Shaping a helical minibinder against MinC

The starting design is a 66-residue minibinder that lays two helices against the probable septum site-determining protein MinC from Prochlorococcus.

Target sequence: MSLNNLNKKENFISIQLLSENWAEELRLSIKGYQKGFIKINSGALPLTCKDINELKRICNGVGMEIISIESTNAESIVSASALGLNANLKLKDNVFTEVKSDFKDLSESKVNAALLFHKGTLRSGEVLEADEDILILGDVNPGATVLAGGNVMIWGRLLGIAHAGKYGNNQAKITALQLRPVQLRIANKIARGPKEKPELGLAEEATIQEEVIVIKPARTT

Starting design: SLEERLEKVLERQSAVLEQLAEEAEERYSGDPEKLKAYLKRLFEIWISEIEYVVEEIKEAEKRERR

Backbone model:
Amino acid sequence: MSLNNLNKKENFISIQLLSENWAEELRLSIKGYQKGFIKINSGALPLTCKDINELKRICNGVGMEIISIESTNAESIVSASALGLNANLKLKDNVFTEVKSDFKDLSESKVNAALLFHKGTLRSGEVLEADEDILILGDVNPGATVLAGGNVMIWGRLLGIAHAGKYGNNQAKITALQLRPVQLRIANKIARGPKEKPELGLAEEATIQEEVIVIKPARTT
Amino acid sequence: SLEERLEKVLERQSAVLEQLAEEAEERYSGDPEKLKAYLKRLFEIWISEIEYVVEEIKEAEKRERR
């Protein structure tokens, strides 16, 4: 490698991050570079959006711009793409290195261990029904109905009707990226049209609390 | 606008998640329990990240308002 090239030519480099000390690894790897573009292979590291922003900040500090993230970890792919980066999933990884051991859900009802995954928006007149949990990648439009024996999870907007725990499971939940339903039902409880506070980007979750359906931000508050 | 930027993020995320789900369906076709755990994990990951993403968009909007 020649060290006599101190010019202003833009650099295109590729860097592999291997350990939990990835910030230090990155700083050392880009030391001495100026303006350019960088591809990062983060391997199996489980990077959050905050971690990806740290990577961006480190690179920008020396004038480098991240153009893509390669990873075998799905969380890193989701995080990178959420921040507008090209994110490439590499095959052959144990994608469950980040999967939680979910023993805390022992009372989740063994009846609902299975999941029906539905890709696509449900349109007016459509009814999706299963005895399991249901995960929808799409919206549930007005006039559409979802009925699950367990939880209802909507990777999108709920604008129609959702019924979780249709066989009487009071612990069932309805979660969506935006809850603006015509009607919610959990077990034998009903909530209608009361909430109209659509906060953009705030995922919400409906559960039964003290015999009534309560809606709160999904995940911590 | 925040709404327009968030919409673009959500469209991108939907496409990426659909791709991840399709690849997972192939990868775990012989293990439905593993497939279901993976899909639920992807949903939970997004739920945990979306508030941070919205805050980042708001910060960017305040900085460059146009």

On the binder's first helix, Gln13 hydrogen bonds to target Ser81 and the backbone of target Val78. On its second, Phe43 sits among the target's hydrophobic strand residues, including Met153 and Trp155, while Ile45 rests on a target helix. All structures and effects here come from computer prediction, and none has been confirmed by experiment. Each step makes substitutions in the binder and is compared with the incumbent, the best design so far.

What does L17V/E49R do? Result: predicted binding is about the same, so the starting design stays. Binder Arg49 turns a like-charge encounter with target Glu75 into a salt bridge and hydrogen bonds to target Ser79, but gives up a bond to the backbone of target Cys49. The shorter binder Val17 keeps target Trp155 and loses Leu137. Gains and losses may cancel.

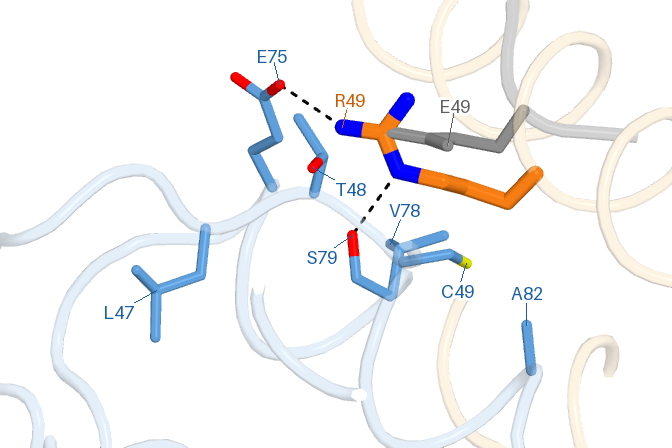
E49R near target Cys49, Glu75 and Ser79, with the old side chain gray, the new one orange and target residues blue. In every panel, a dashed line is a polar contact in that particular model; the text counts only contacts that most of the models share.

How does W46F/I50M fare? Result: the pair is predicted to bind better and becomes the incumbent. Binder Trp46 touched target Ala82, Trp155 and Leu177, whereas Phe46 keeps only Leu177. Binder Met50 packs on target Gly201, as isoleucine did. A smaller ring beside a flexible chain may settle more easily, though neither substitution can be credited alone.

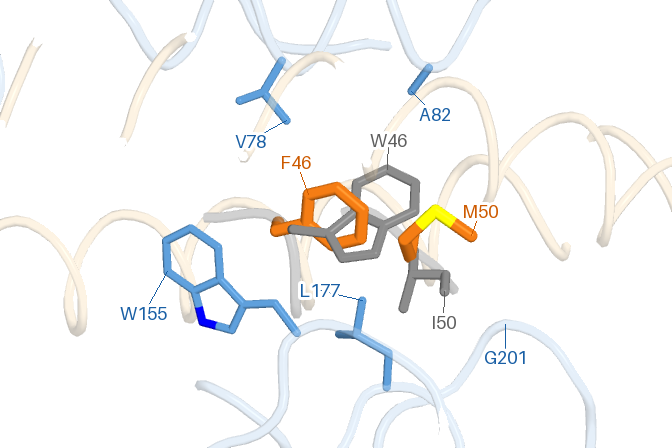
W46F/I50M with target Ala82, Trp155, Leu177 and Gly201.

What about K36R/E51A? Result: the design is predicted to bind better, and both substitutions are kept. Binder Lys36 packed on target Leu115, while Arg36 forms a salt bridge with target Asp133, which binder Lys40 releases. Binder Ala51 gives up the glutamate's bridge to target Arg219 and only grazes target Leu202. Binder Glu18 also gains a bridge to target Lys119, replacing that of binder Glu25. The rearranged charge pairs may account for the gain.

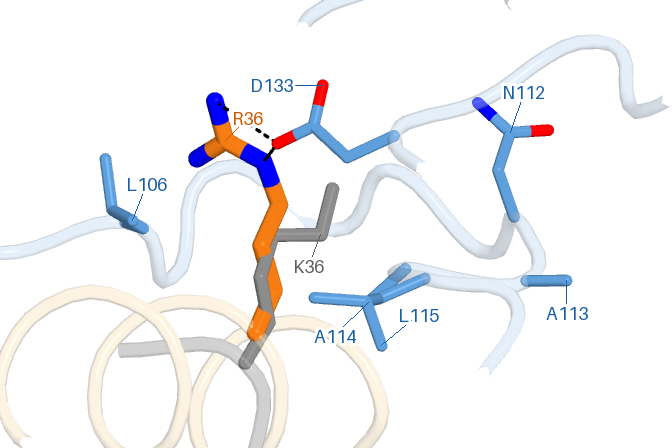
K36R beside target Leu115 and Asp133.

What happens with Q13W/R41W? Result: this variant is predicted to bind far worse and is dropped. Binder Gln13 hydrogen bonded to target Ser81 and the backbone of target Val78 and Ala82, but Trp13 merely packs on Ala82. Binder position 41 goes from brushing target Glu75 to packing on target Phe103. The pose shifts, and the bridge to target Lys119 from binder Glu18 breaks. Putting a bulky ring in place of a well-bonded amide is the likely problem, although Trp41 could contribute.

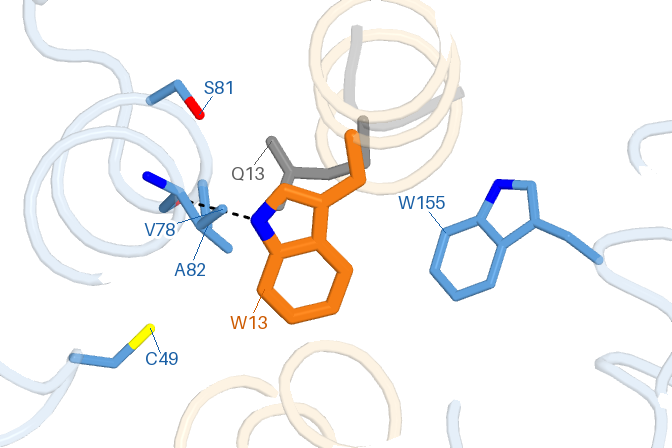
Q13W among target Val78, Ser81 and Ala82.

What is the effect of I45G? Result: it is predicted to bind worse, and the incumbent stands. Binder Ile45 packed on target Glu75 and Val78, while glycine scarcely reaches Val78. Binder Arg36 also loses its salt bridge. Glycine probably leaves a gap, and it tends to destabilize helices.

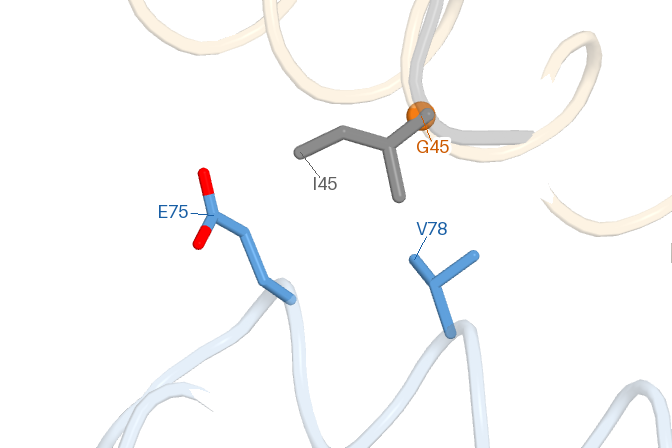
I45G opposite target Glu75 and Val78.

How does L6I compare? Result: predicted binding improves, so Ile6 is carried forward. Both side chains pack on target Leu200, but now binder Glu3 and Glu7 touch it too, and binder Leu10 meets target Gly201. The different branching may seat the first helix more snugly on this loop.

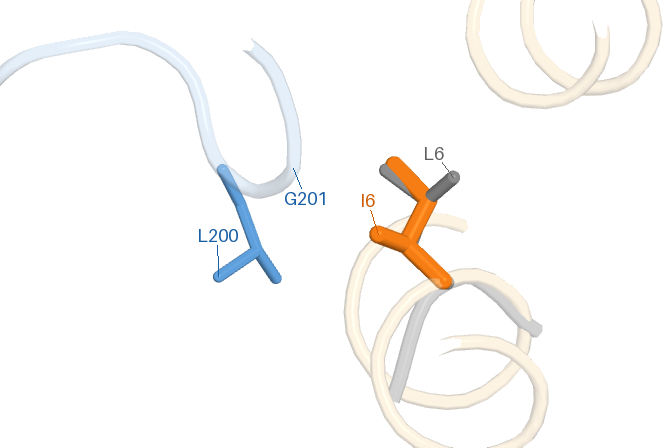
L6I by target Leu200 and Gly201.

What does I45V do? Result: this design is predicted to bind better and takes over as incumbent. Binder Val45 keeps isoleucine's contacts with target Glu75 and Val78, while binder Leu20 and Leu42 gain target Ala74. Taken with the glycine variant, this suggests that the site needs some hydrophobic bulk, but that one carbon fewer lets the neighbors close in.

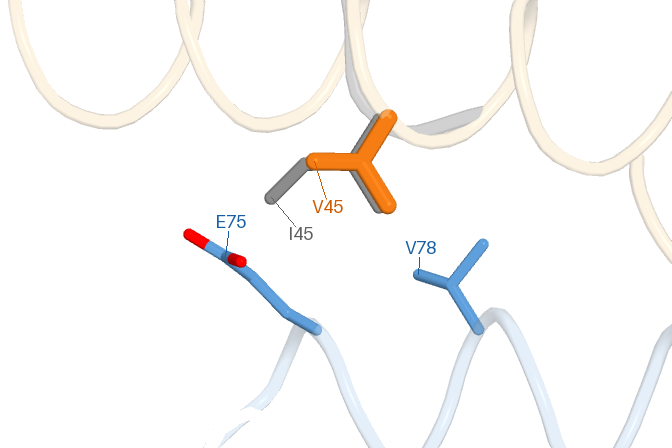
I45V against target Glu75 and Val78.

And I47V? Result: predicted binding hardly moves, and Ile47 stays. Binder Ile47 packed on target Trp155, Ala203 and Ala218, whereas valine reaches only Ala203. The lost contacts apparently matter little.

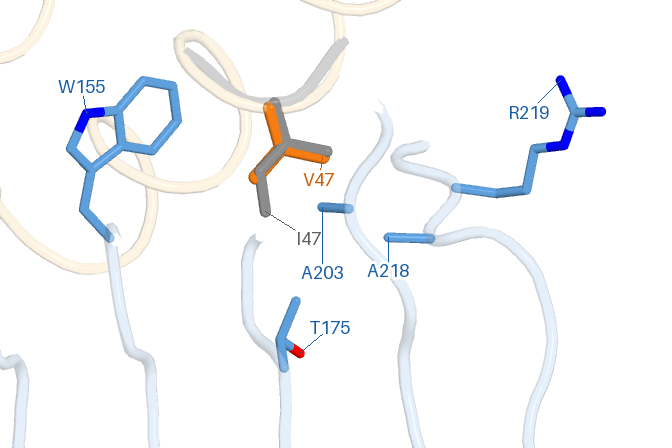
I47V near target Trp155, Ala203 and Ala218.

How does R12K/E49S turn out? Result: the pair is predicted to bind worse and is set aside. Binder Arg12 hydrogen bonded to the backbone of target Ser81 and Ala82, but lysine bonds only to Ser81. Binder Ser49 loses the glutamate's packing on target Thr48 and Cys49, along with its backbone hydrogen bond. Binder Glu18 loses its bridge as well. Both new side chains hold less of the target, so either could be responsible.

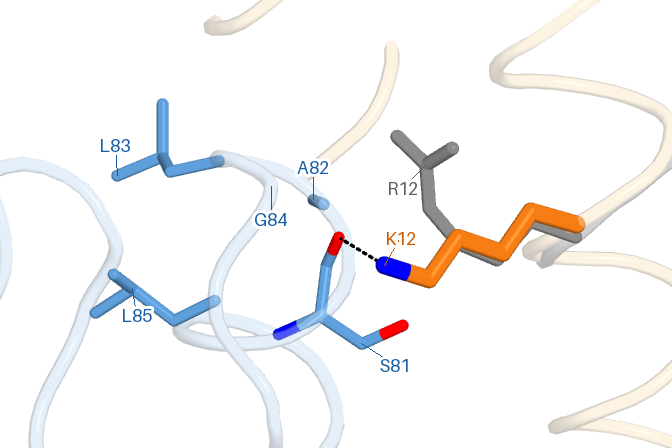
R12K beside target Ser81 and Ala82.

What comes of E33A/K40V? Result: the prediction is for worse binding, so neither is kept. Binder Glu33 and Lys40 hardly touched the target, while Ala33 packs on target Phe103 and Val40 on target Met153. Elsewhere, binder Glu18 and Glu22 both lose their bridges to target Lys119, with only binder Glu25 stepping in. That loss may outweigh the new packing.

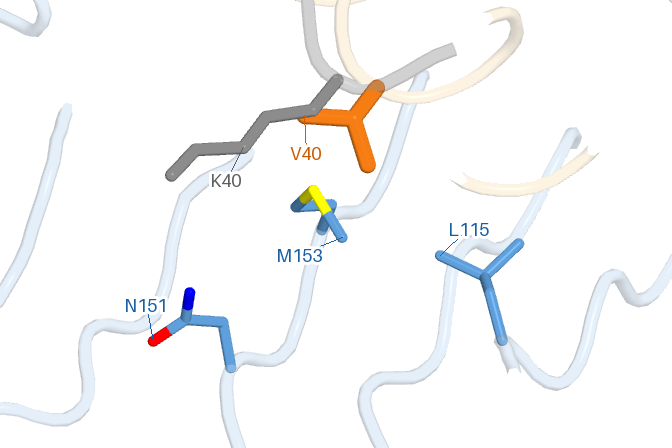
K40V near target Asn151 and Met153.

What does E7R change? Result: predicted binding is essentially unchanged, and the incumbent remains. Binder position 7 packs on target Leu200 with either charge, suggesting that the contact relies on the side chain's hydrocarbon stem.

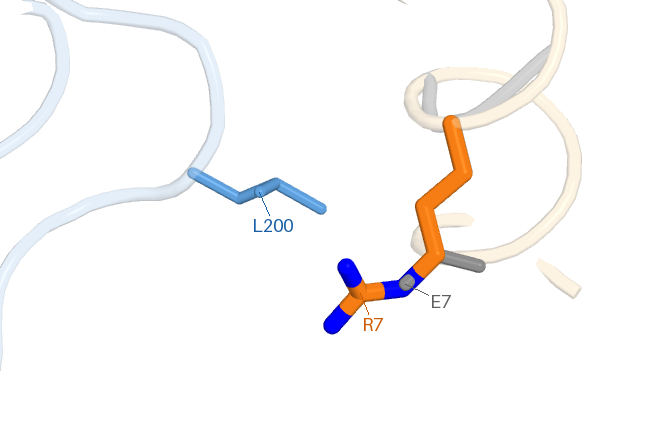
E7R next to target Leu200.

How about V16T? Result: it is predicted to bind about as well and is not adopted. Binder Val16 skimmed target Ile77 and Ser81, while threonine packs on Ser81 and hydrogen bonds to it. The new bond may only repay the cost of taking a hydroxyl out of water.

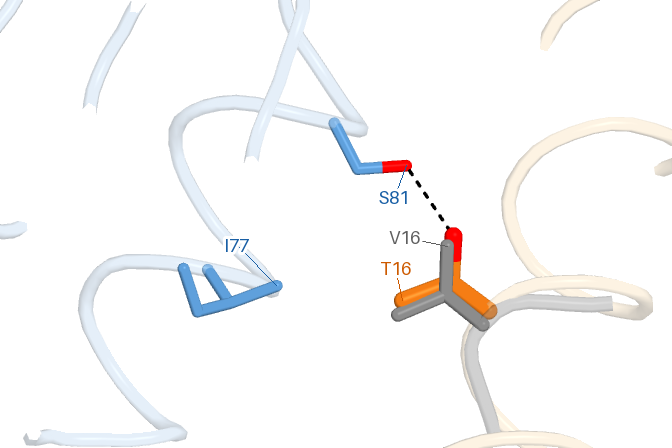
V16T with target Ile77 and Ser81.

What does S48T do? Result: there is no clear change in predicted binding, so Ser48 stays. Binder Ser48 had no stable contact, and threonine only brushes target Arg219 and Thr221, probably too lightly to count.

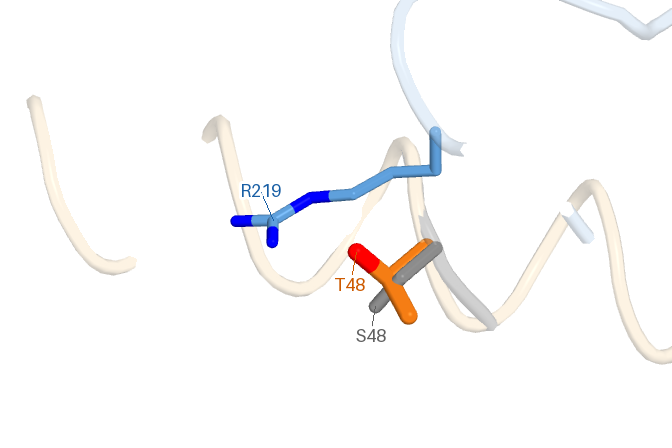
S48T near target Arg219.

What happens when they are combined as E7R/S48T? Result: predicted binding again stays level, and the incumbent holds. Binder Arg7 still packs on target Leu200, and binder Thr48 now packs on and hydrogen bonds to target Arg219. Binder Leu20 and Leu42 lose target Ala74, which may offset that gain.

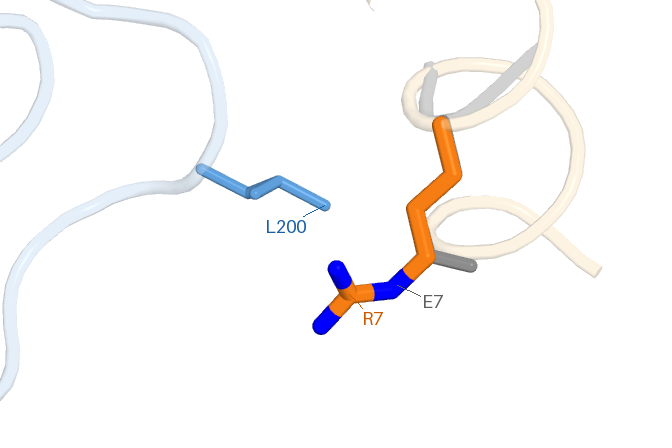
E7R, from the E7R/S48T pair, beside target Leu200.

How does A21W fare? Result: it is predicted to bind much like the incumbent and is left out. Binder Ala21 touched target Phe117, and tryptophan extends this to target Leu115 and Leu135, while binder Glu22 loses its salt bridge. There seems to be room for a large ring, but no net reward.

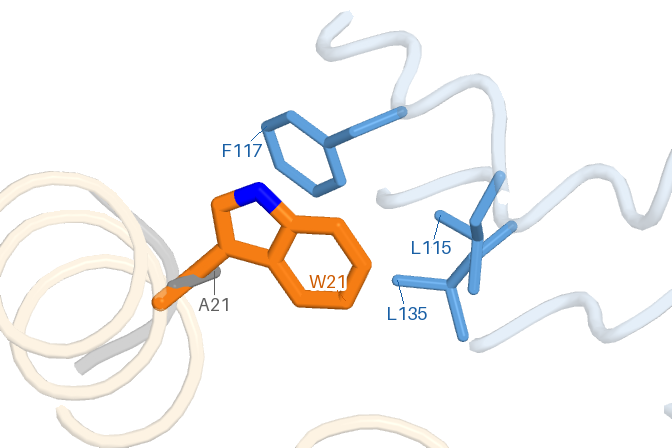
A21W over target Leu115, Phe117 and Leu135.

What is the effect of F43W? Result: predicted binding is about equal, so Phe43 remains. Both binder rings pack on target Leu135, Met153, Ile154, Trp155 and Thr175. Phenylalanine seems to cover this patch adequately already.

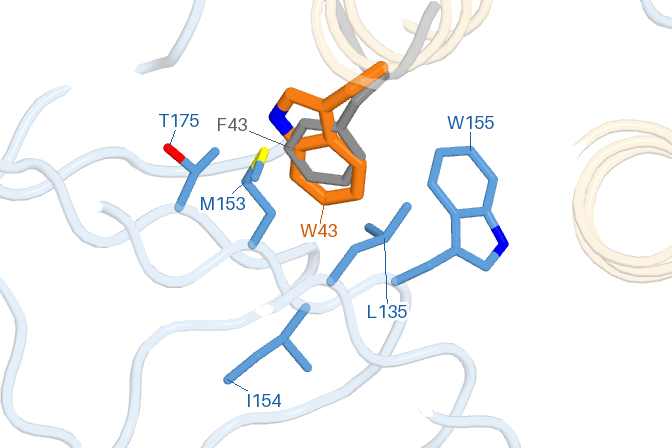
F43W among target Leu135, Met153, Ile154, Trp155 and Thr175.

The best design overall carries L6I/K36R/I45V/W46F/I50M/E51A. It is predicted to bind far better than the start, with a confidently modelled interface.

Final design: SLEERIEKVLERQSAVLEQLAEEAEERYSGDPEKLRAYLKRLFEVFISEMAYVVEEIKEAEKRERR

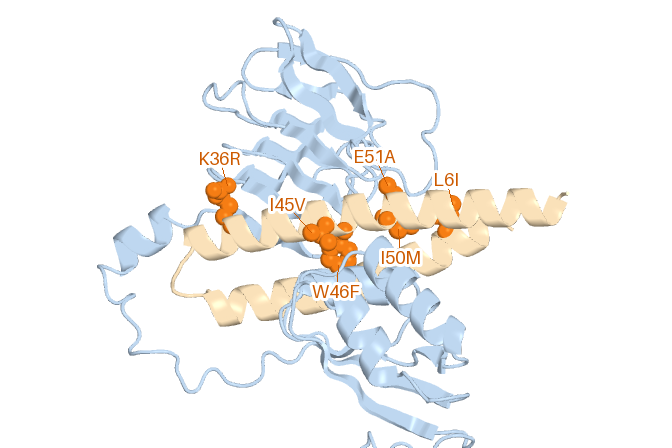
The final complex, with the target pale blue, the binder pale orange and side chains that differ from the start as orange spheres.

For this target, the predictions favor a well-fitted hydrophobic core: an aromatic at binder position 43 over the strands around target Trp155, a compact valine at binder 45 against target Val78, and isoleucine at binder 6 on target Leu200. Binder Phe46 and Met50, favored as a pair, also pack on target Trp155 in the final model.

Around that core, the predictions favor keeping binder Arg12 and Gln13 hydrogen bonded near target Ser81 and Ala82, and binder Glu49 against target Cys49. They also favor the charge pairs of binder Arg36 with target Asp133 and binder Glu18 with target Lys119, since every step predicted to bind worse loses one of them. Glycine at binder 45 is best avoided, as are the pairs Q13W/R41W, R12K/E49S and E33A/K40V. Extra bulk at binder 21 or 43, or an extra hydrogen bond at 16 or 48, brings no predicted benefit.